# Mutational analysis of a minibinder against a bacterial DUF3253 domain-containing protein

The target was a bacterial DUF3253 domain-containing protein.

Target sequence: MTALKPTDAQLRDALLAKAAARRPGTTFCPSEVARDLAADWRPLMEPLRHAARELARDGRLRVTQKGGPLDAEVPWQGPIRLSLA

Starting minibinder: MNKRKLSKKEIEKEYKKYEKKANKLAARLERAIKKASGKNRERLKDKLSMVEEWGWWVGEMFKKGKPTSSELYFFIAVVKRLNV

Predicted structure:
């Protein structure tokens, strides 16, 4: 069986690629990236949110909820949206 | 808004009901997206993402043993607001 689970680096790259491809001023959900990567996408959600937090810590992504910024160092409760920082 | 606290059984029953509705909505959105273009396609894709993201979040709360009435009511509101 071929192991097709994305690495953390591949998840980070996918998030950055999606962010770069979006029009400026728009946001996307992690699930859009998860669905791009796999038909069975739900298991990718926690890894993707972890990768998004790492990228936010590095200043590479902006994370928002209900239109306001979220601190990368606090727990994120509920759906989030992402964009280039 | 007068939202009462639901029992664990009530939360599970309502979640399963609205999960089915959300799955039907997602399927309709996917079909509509295939026919759409431009800004309308992007609007529909955003709706799909919202339905999928909230469905995923609430489902994870059930798996982690932390079901709440508030999270369920938010999911229901999303499904109702985004129904096409």

All structures and effects on binding described here were predicted by computation, and none was measured experimentally.

## The middle of the second helix

The first variant changed binder glutamate 53 to glutamine. The glutamate lay against target Cys29, Ser31 and Pro79 and hydrogen-bonded to both the side chain and backbone of Ser31. Predicted binding was unchanged, and the starting design remained the incumbent. Gln53 touched target Cys29, Met45 and Pro79 and bonded to the backbone of Ile80. In addition, binder Leu48 reached target Arg35, and the backbone of binder Ser49 bonded to target Ser31. These gains may have offset the lost hydrogen bonds.

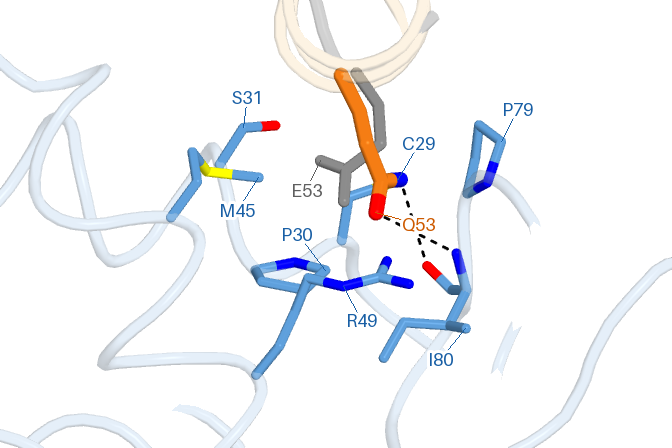
Binder glutamate 53 to glutamine, with the old side chain in gray, the new one in orange, and target residues including Cys29, Ser31 and Ile80 in blue. Here and below, any dashes link polar atoms that lie close in one sampled model; some don't hold up in repeat predictions, and the text doesn't count them.

The next variant combined glutamate 52 to proline with lysine 64 to histidine. Glu52 rested on target Arg35 and Trp41 and formed salt bridges with Arg35 and Arg42, whereas Lys64 had no stable partner. The pair was predicted to be neutral and was not kept. Pro52 retained the packing without the salt bridges, and His64 made no lasting contact. New contacts from binder Ser49 and Met50 to target Arg81, and from binder Glu53 to target Pro30, possibly compensated.

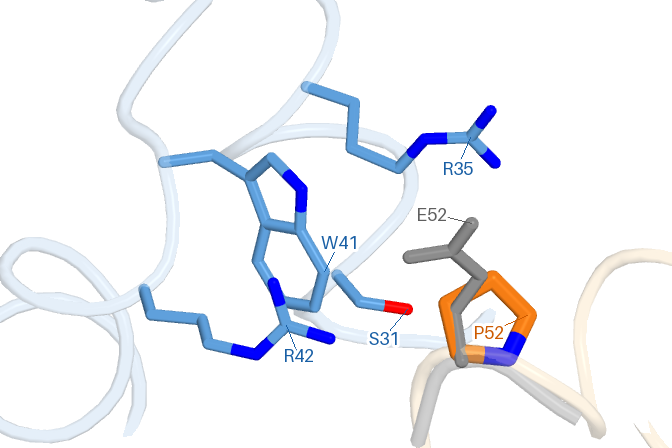
Binder glutamate 52 to proline, beside target Arg35, Trp41 and Arg42.

Binder tryptophan 57, which covered the target loop at Gln77, Gly78 and Pro79, was then changed to aspartate. This variant was expected to be a weaker binder. It could not be placed reliably on the target, so its contacts are unknown, but a small, charged side chain would plausibly be a poor substitute for a broad ring lying over glycine and proline.

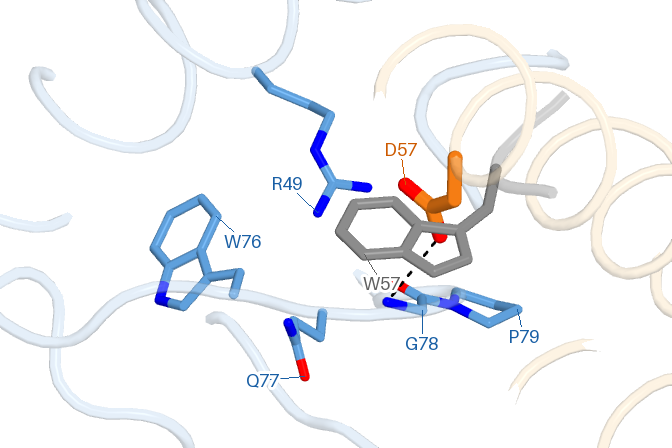
Binder tryptophan 57 to aspartate, at the target loop from Trp76 to Pro79.

Another variant changed glutamate 52 to histidine, again replacing the residue that touched target Trp41 and paired with Arg35 and Arg42. The mutation was predicted to be beneficial, and this design became the incumbent. His52 lay against target Arg35 and Trp41 and hydrogen-bonded to Arg35, which also gained a contact with binder Leu48. The flat imidazole ring may suit the planar groups of arginine and tryptophan well enough to outweigh the lost salt bridges.

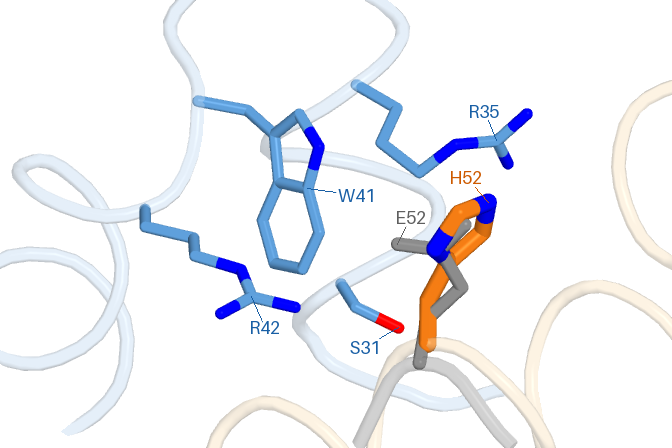
Binder glutamate 52 to histidine, with target Arg35, Trp41 and Arg42.

On this background, glutamate 53 to asparagine was paired with tryptophan 57 to glutamine. Glu53 had bonded to target Ser31 and touched Cys29 and Pro79, while Trp57 had spanned target Gln77 to Pro79. Predicted binding was greatly reduced, and no reliable bound arrangement emerged. Shortening one side chain and removing the ring of the other probably weakened neighbouring anchors, although their effects could not be separated.

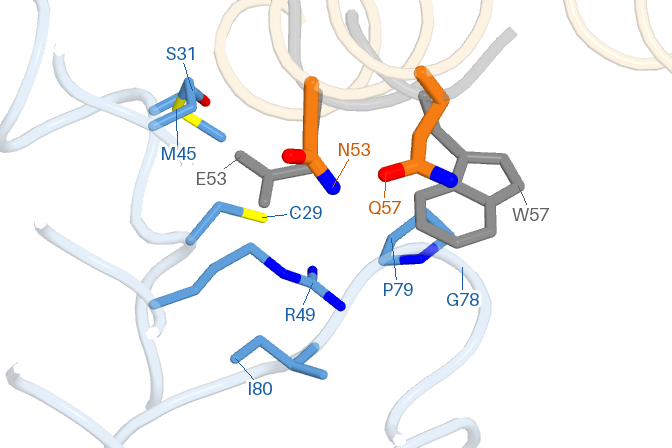
Binder glutamate 53 to asparagine and tryptophan 57 to glutamine, near target Ser31, Gly78 and Pro79.

## Around target Pro79 and Lys66

Binder tryptophan 54, whose only partner was target Pro79, was changed to serine. The mutation was predicted to be neutral, and the incumbent stood. Ser54 only grazed the proline, and binder Leu48 lost its contact with target Arg35. Binder Phe74, however, now met target Pro79 and may have replaced some of the surface that the tryptophan had supplied.

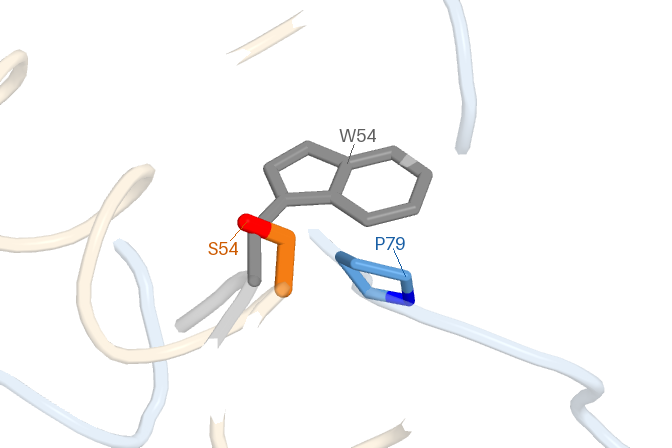
Binder tryptophan 54 to serine, next to target Pro79.

In the binder's third helix, phenylalanine 74 was changed to glutamate. The phenylalanine had no persistent target contact in the incumbent. This mutation was predicted to boost binding and was carried forward alongside His52. Glu74 formed a salt bridge with target Lys66, suggesting that a complementary charge had put a previously idle position to use.

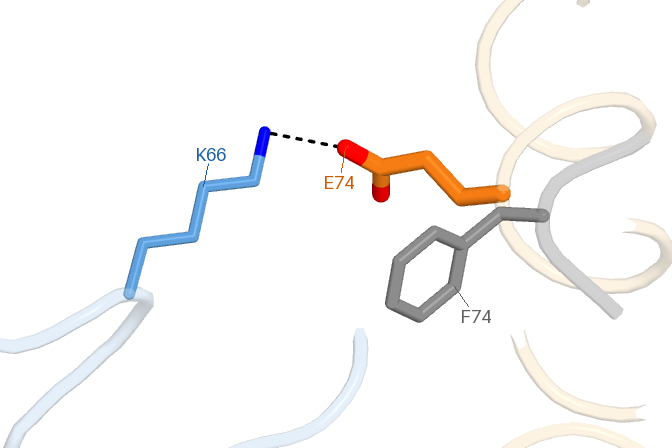
Binder phenylalanine 74 to glutamate, with target Lys66.

Leucine 48 to isoleucine was next tested together with tryptophan 57 to leucine. Leu48 had leaned on target Arg35, and Trp57 on target Gln77, Gly78 and Pro79. The resulting design was expected to be a much weaker binder. Ile48 scarcely reached the arginine, and Leu57 kept target Gly78 and Pro79 but lost Gln77, while binder Met50 gained a contact with Pro79. Poorer coverage of the loop would agree with the aspartate result at position 57, but Ile48 may also have contributed.

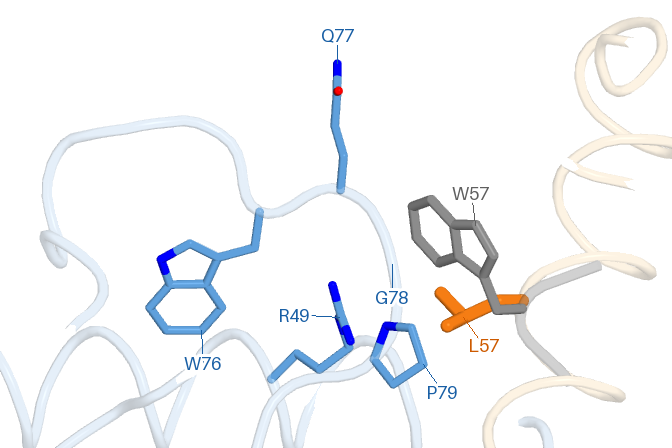
Binder tryptophan 57 to leucine, against target Gln77, Gly78 and Pro79.

## The start of the second helix and the site around target Ser31

Binder glutamate 42, which made only glancing contact with target Arg22, was changed to proline. Predicted binding was unchanged, and the mutation was not retained. Pro42 had no regular partner on the target. There was apparently little to lose here, and proline is generally easier to accommodate near the beginning of a helix.

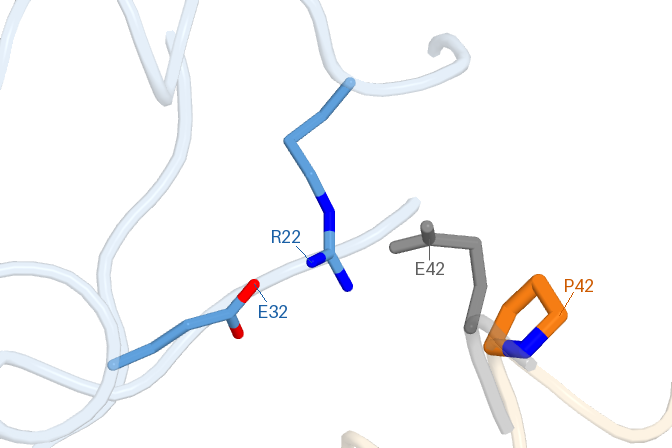
Binder glutamate 42 to proline, with target Arg22 and Glu32.

The following variant changed glutamate 53 to phenylalanine. In the incumbent, Glu53 sat against target Cys29, Pro30 and Pro79 and maintained its hydrogen bonds to Ser31. The mutation was predicted to be strongly deleterious. Phe53 nevertheless touched target Cys29, Pro30, Met45, Arg49, Pro79 and Ile80, and binder Ser49 reached target Glu32. Wider contact probably could not make up for placing a bulky, nonpolar ring where both glutamate and glutamine had found hydrogen bonds.

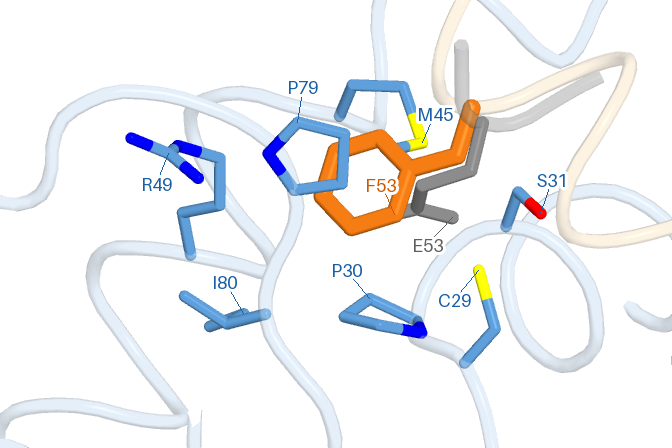
Binder glutamate 53 to phenylalanine, among target Cys29, Pro30, Ser31, Met45 and Pro79.

Binder lysine 39, which had no consistent contact with the target, was changed to glutamine. The substitution was predicted to be neutral and left the incumbent in place. Gln39 likewise found no partner, so the charge at this position seemed to matter little.

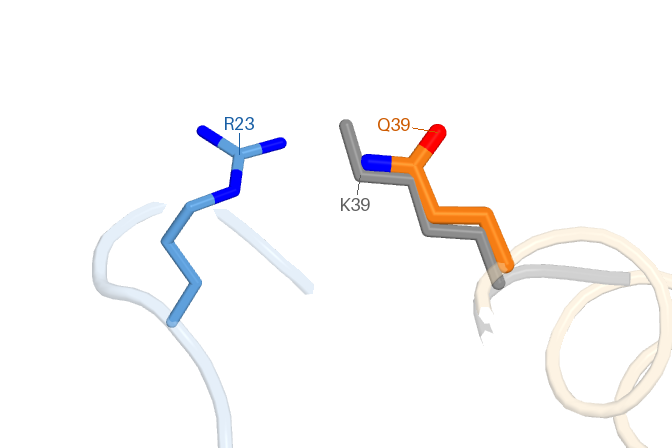
Binder lysine 39 to glutamine, shown with target Arg23.

Glutamate 53 to histidine again replaced the side chain that bonded to target Ser31 and touched Cys29, Pro30 and Pro79. It was predicted to diminish binding. His53 contacted target Cys29, Pro30, Met45, Pro79 and Ile80 and hydrogen-bonded to Arg49 instead of Ser31, while binder Met50 met target Arg81. Its polarity may explain why it cost less than phenylalanine, although a rigid ring still appeared to fit less well than a flexible polar chain.

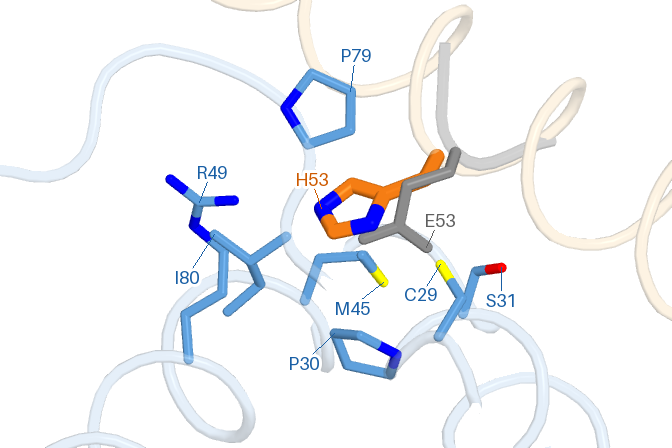
Binder glutamate 53 to histidine, with target Ser31, Met45, Arg49 and Ile80.

Glutamate 53 to histidine was also combined with glutamate 74 to asparagine, altering the partners of target Ser31 and Lys66, respectively. Predicted binding was reduced relative to the incumbent. His53 made the same contacts as it had alone, Asn74 lost touch with the target, and binder Ser49 gained a contact with target Glu32. Because the histidine was unfavorable by itself, any added cost of the missing salt bridge could not be established.

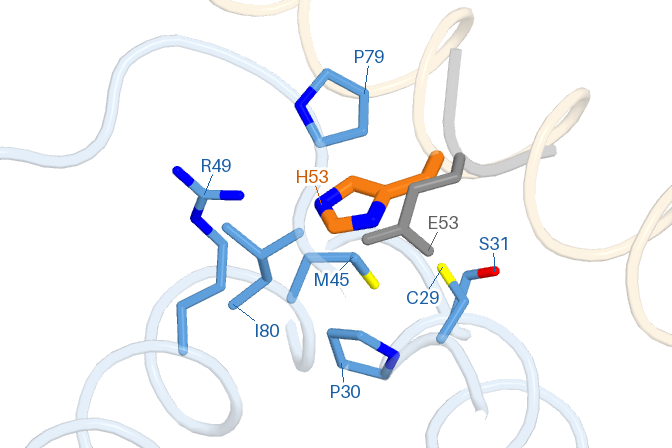
Binder glutamate 53 to histidine in the double mutant, near target Cys29, Ser31, Arg49 and Pro79.

## The target surface from Trp41 to Arg49

Binder tryptophan 56 was changed to tyrosine. Its indole ring had stretched across target Trp41, Arg42, Met45, Glu46 and Arg49. The mutation was predicted to be deleterious. Tyr56 held on to target Trp41, Arg42 and Met45 but no longer reached Glu46 or Arg49, and binder Ser49 parted from target Cys29. The smaller ring was probably unable to span this surface.

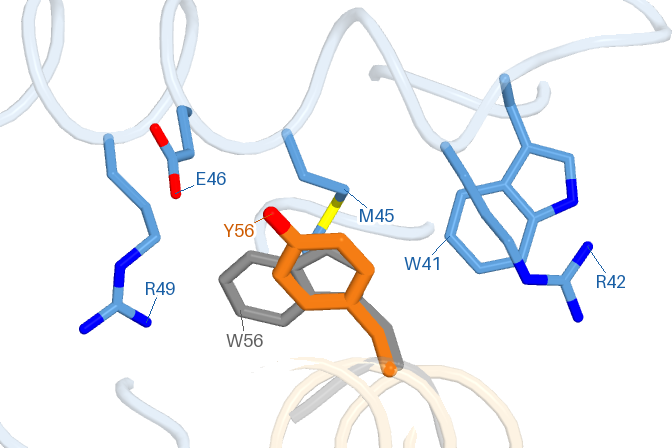
Binder tryptophan 56 to tyrosine, facing target Trp41, Arg42, Met45, Glu46 and Arg49.

Tryptophan 56 to histidine placed a different ring on the same target patch. Here predicted binding was sharply reduced, and Trp56 stayed in the incumbent. His56 packed only against target Met45, with a hydrogen bond to Glu46. Binder Glu53 gained packing against target Ser31, while a salt bridge that binder Lys64 made with target Glu46 in the incumbent disappeared. The decline from tryptophan through tyrosine to histidine suggested that ring area mattered more here than an added hydrogen bond.

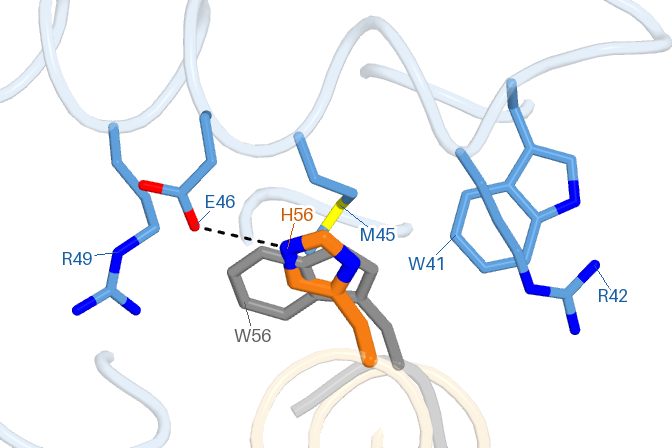
Binder tryptophan 56 to histidine, beside target Trp41, Met45 and Glu46.

## The helix face between target Ser31 and Pro79

Binder serine 49 to glycine was tested with proline 67 to leucine. Ser49 touched target Cys29 and bonded through its own backbone to Ser31, whereas Pro67 lay in a binder loop without a stable target contact. Predicted binding was improved, and both mutations entered the incumbent. Gly49 kept the backbone bond but not the contact with Cys29, and Leu67 remained unengaged. Binder Glu53 now also packed against target Ser31, and binder Lys64 lost its salt bridge to target Glu46. Removing the serine side chain may have let the helix settle closer, but the contacts gave no clear explanation, and neither mutation was tested alone.

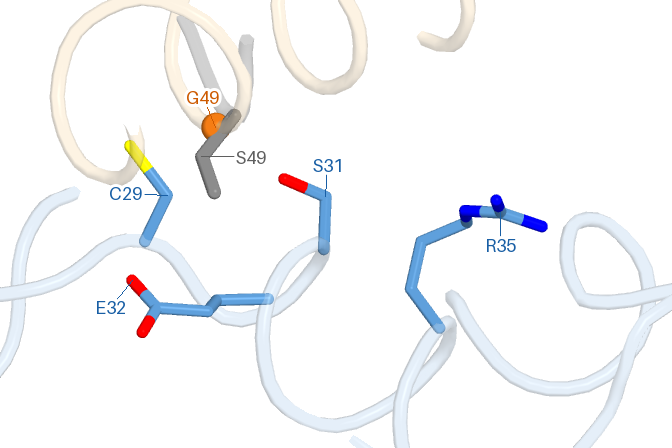
Binder serine 49 to glycine, with target Cys29, Ser31, Glu32 and Arg35.

Histidine 52 to valine was then paired with tryptophan 57 to tyrosine. At this stage His52 rested on target Arg35 and Trp41 without its earlier hydrogen bond, and Trp57 still covered target Gln77 to Pro79. The combination was predicted to diminish binding. Val52 touched only target Trp41, whereas Tyr57 preserved the loop contacts and added a hydrogen bond to the backbone of target Gly78. Target Ser31 lost both its bond to binder Gly49 and its packing with binder Glu53. These losses may have outweighed the new bond, though neither mutation could be singled out.

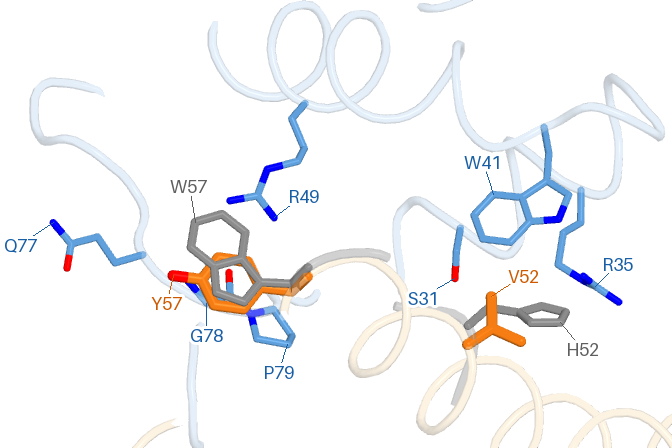
Binder histidine 52 to valine and tryptophan 57 to tyrosine, with target Arg35, Trp41 and Gln77 to Pro79.

Tryptophan 54 to serine was revisited in the current incumbent, where Trp54 still lay against target Pro79. The mutation was again predicted to be neutral and was not adopted. Ser54 made only marginal contact with the proline, and binder Glu53 gained a salt bridge with target Arg49. Similar outcomes in two backgrounds suggested that this tryptophan was dispensable.

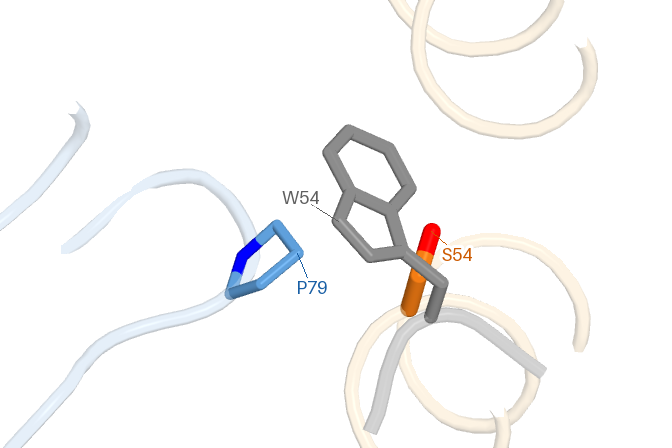
Binder tryptophan 54 to serine, shown beside target Pro79.

## The interface as a whole

The best design carried serine 49 to glycine, glutamate 52 to histidine, proline 67 to leucine and phenylalanine 74 to glutamate. It was expected to be a much stronger binder than the starting design, and its interface was modelled with confidence.

Final sequence: MNKRKLSKKEIEKEYKKYEKKANKLAARLERAIKKASGKNRERLKDKLGMVHEWGWWVGEMFKKGKLTSSELYEFIAVVKRLNV

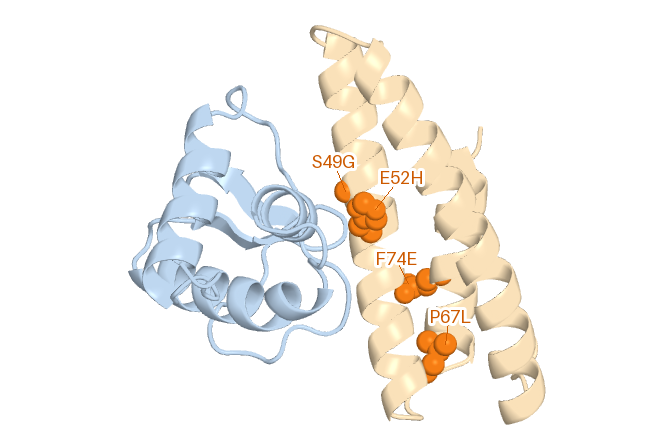
The final complex, with the target in pale blue, the binder in pale orange, and side chains that differ from the start as orange spheres.

The predictions favored an interface carried by binder positions 53, 56 and 57. Position 53 called for a flexible polar side chain, with glutamate bonding to target Ser31 and glutamine doing about as well in the starting design. Tryptophan was preferred at position 56, where it spanned the target surface from Trp41 to Arg49. It was also preferred at position 57, over target Gln77 to Pro79, although only aspartate was tested there in isolation.

Around this core, the predictions favored histidine at binder position 52, against target Arg35 and Trp41, and glutamate at position 74, opposite target Lys66. Binder Gly49 and Leu67 were supported only as a pair. Salt bridges from binder Glu30 to target Arg35 and from binder Asp46 to target Arg81 were present in both the starting and final designs but were never probed, while binder positions 39, 42 and 54 tolerated the substitutions tried.

The changes to avoid, by these predictions, were rings at position 53, smaller rings at position 56 and a small, charged residue at position 57. Additional contacts or a new hydrogen bond did not, by themselves, signal better predicted binding.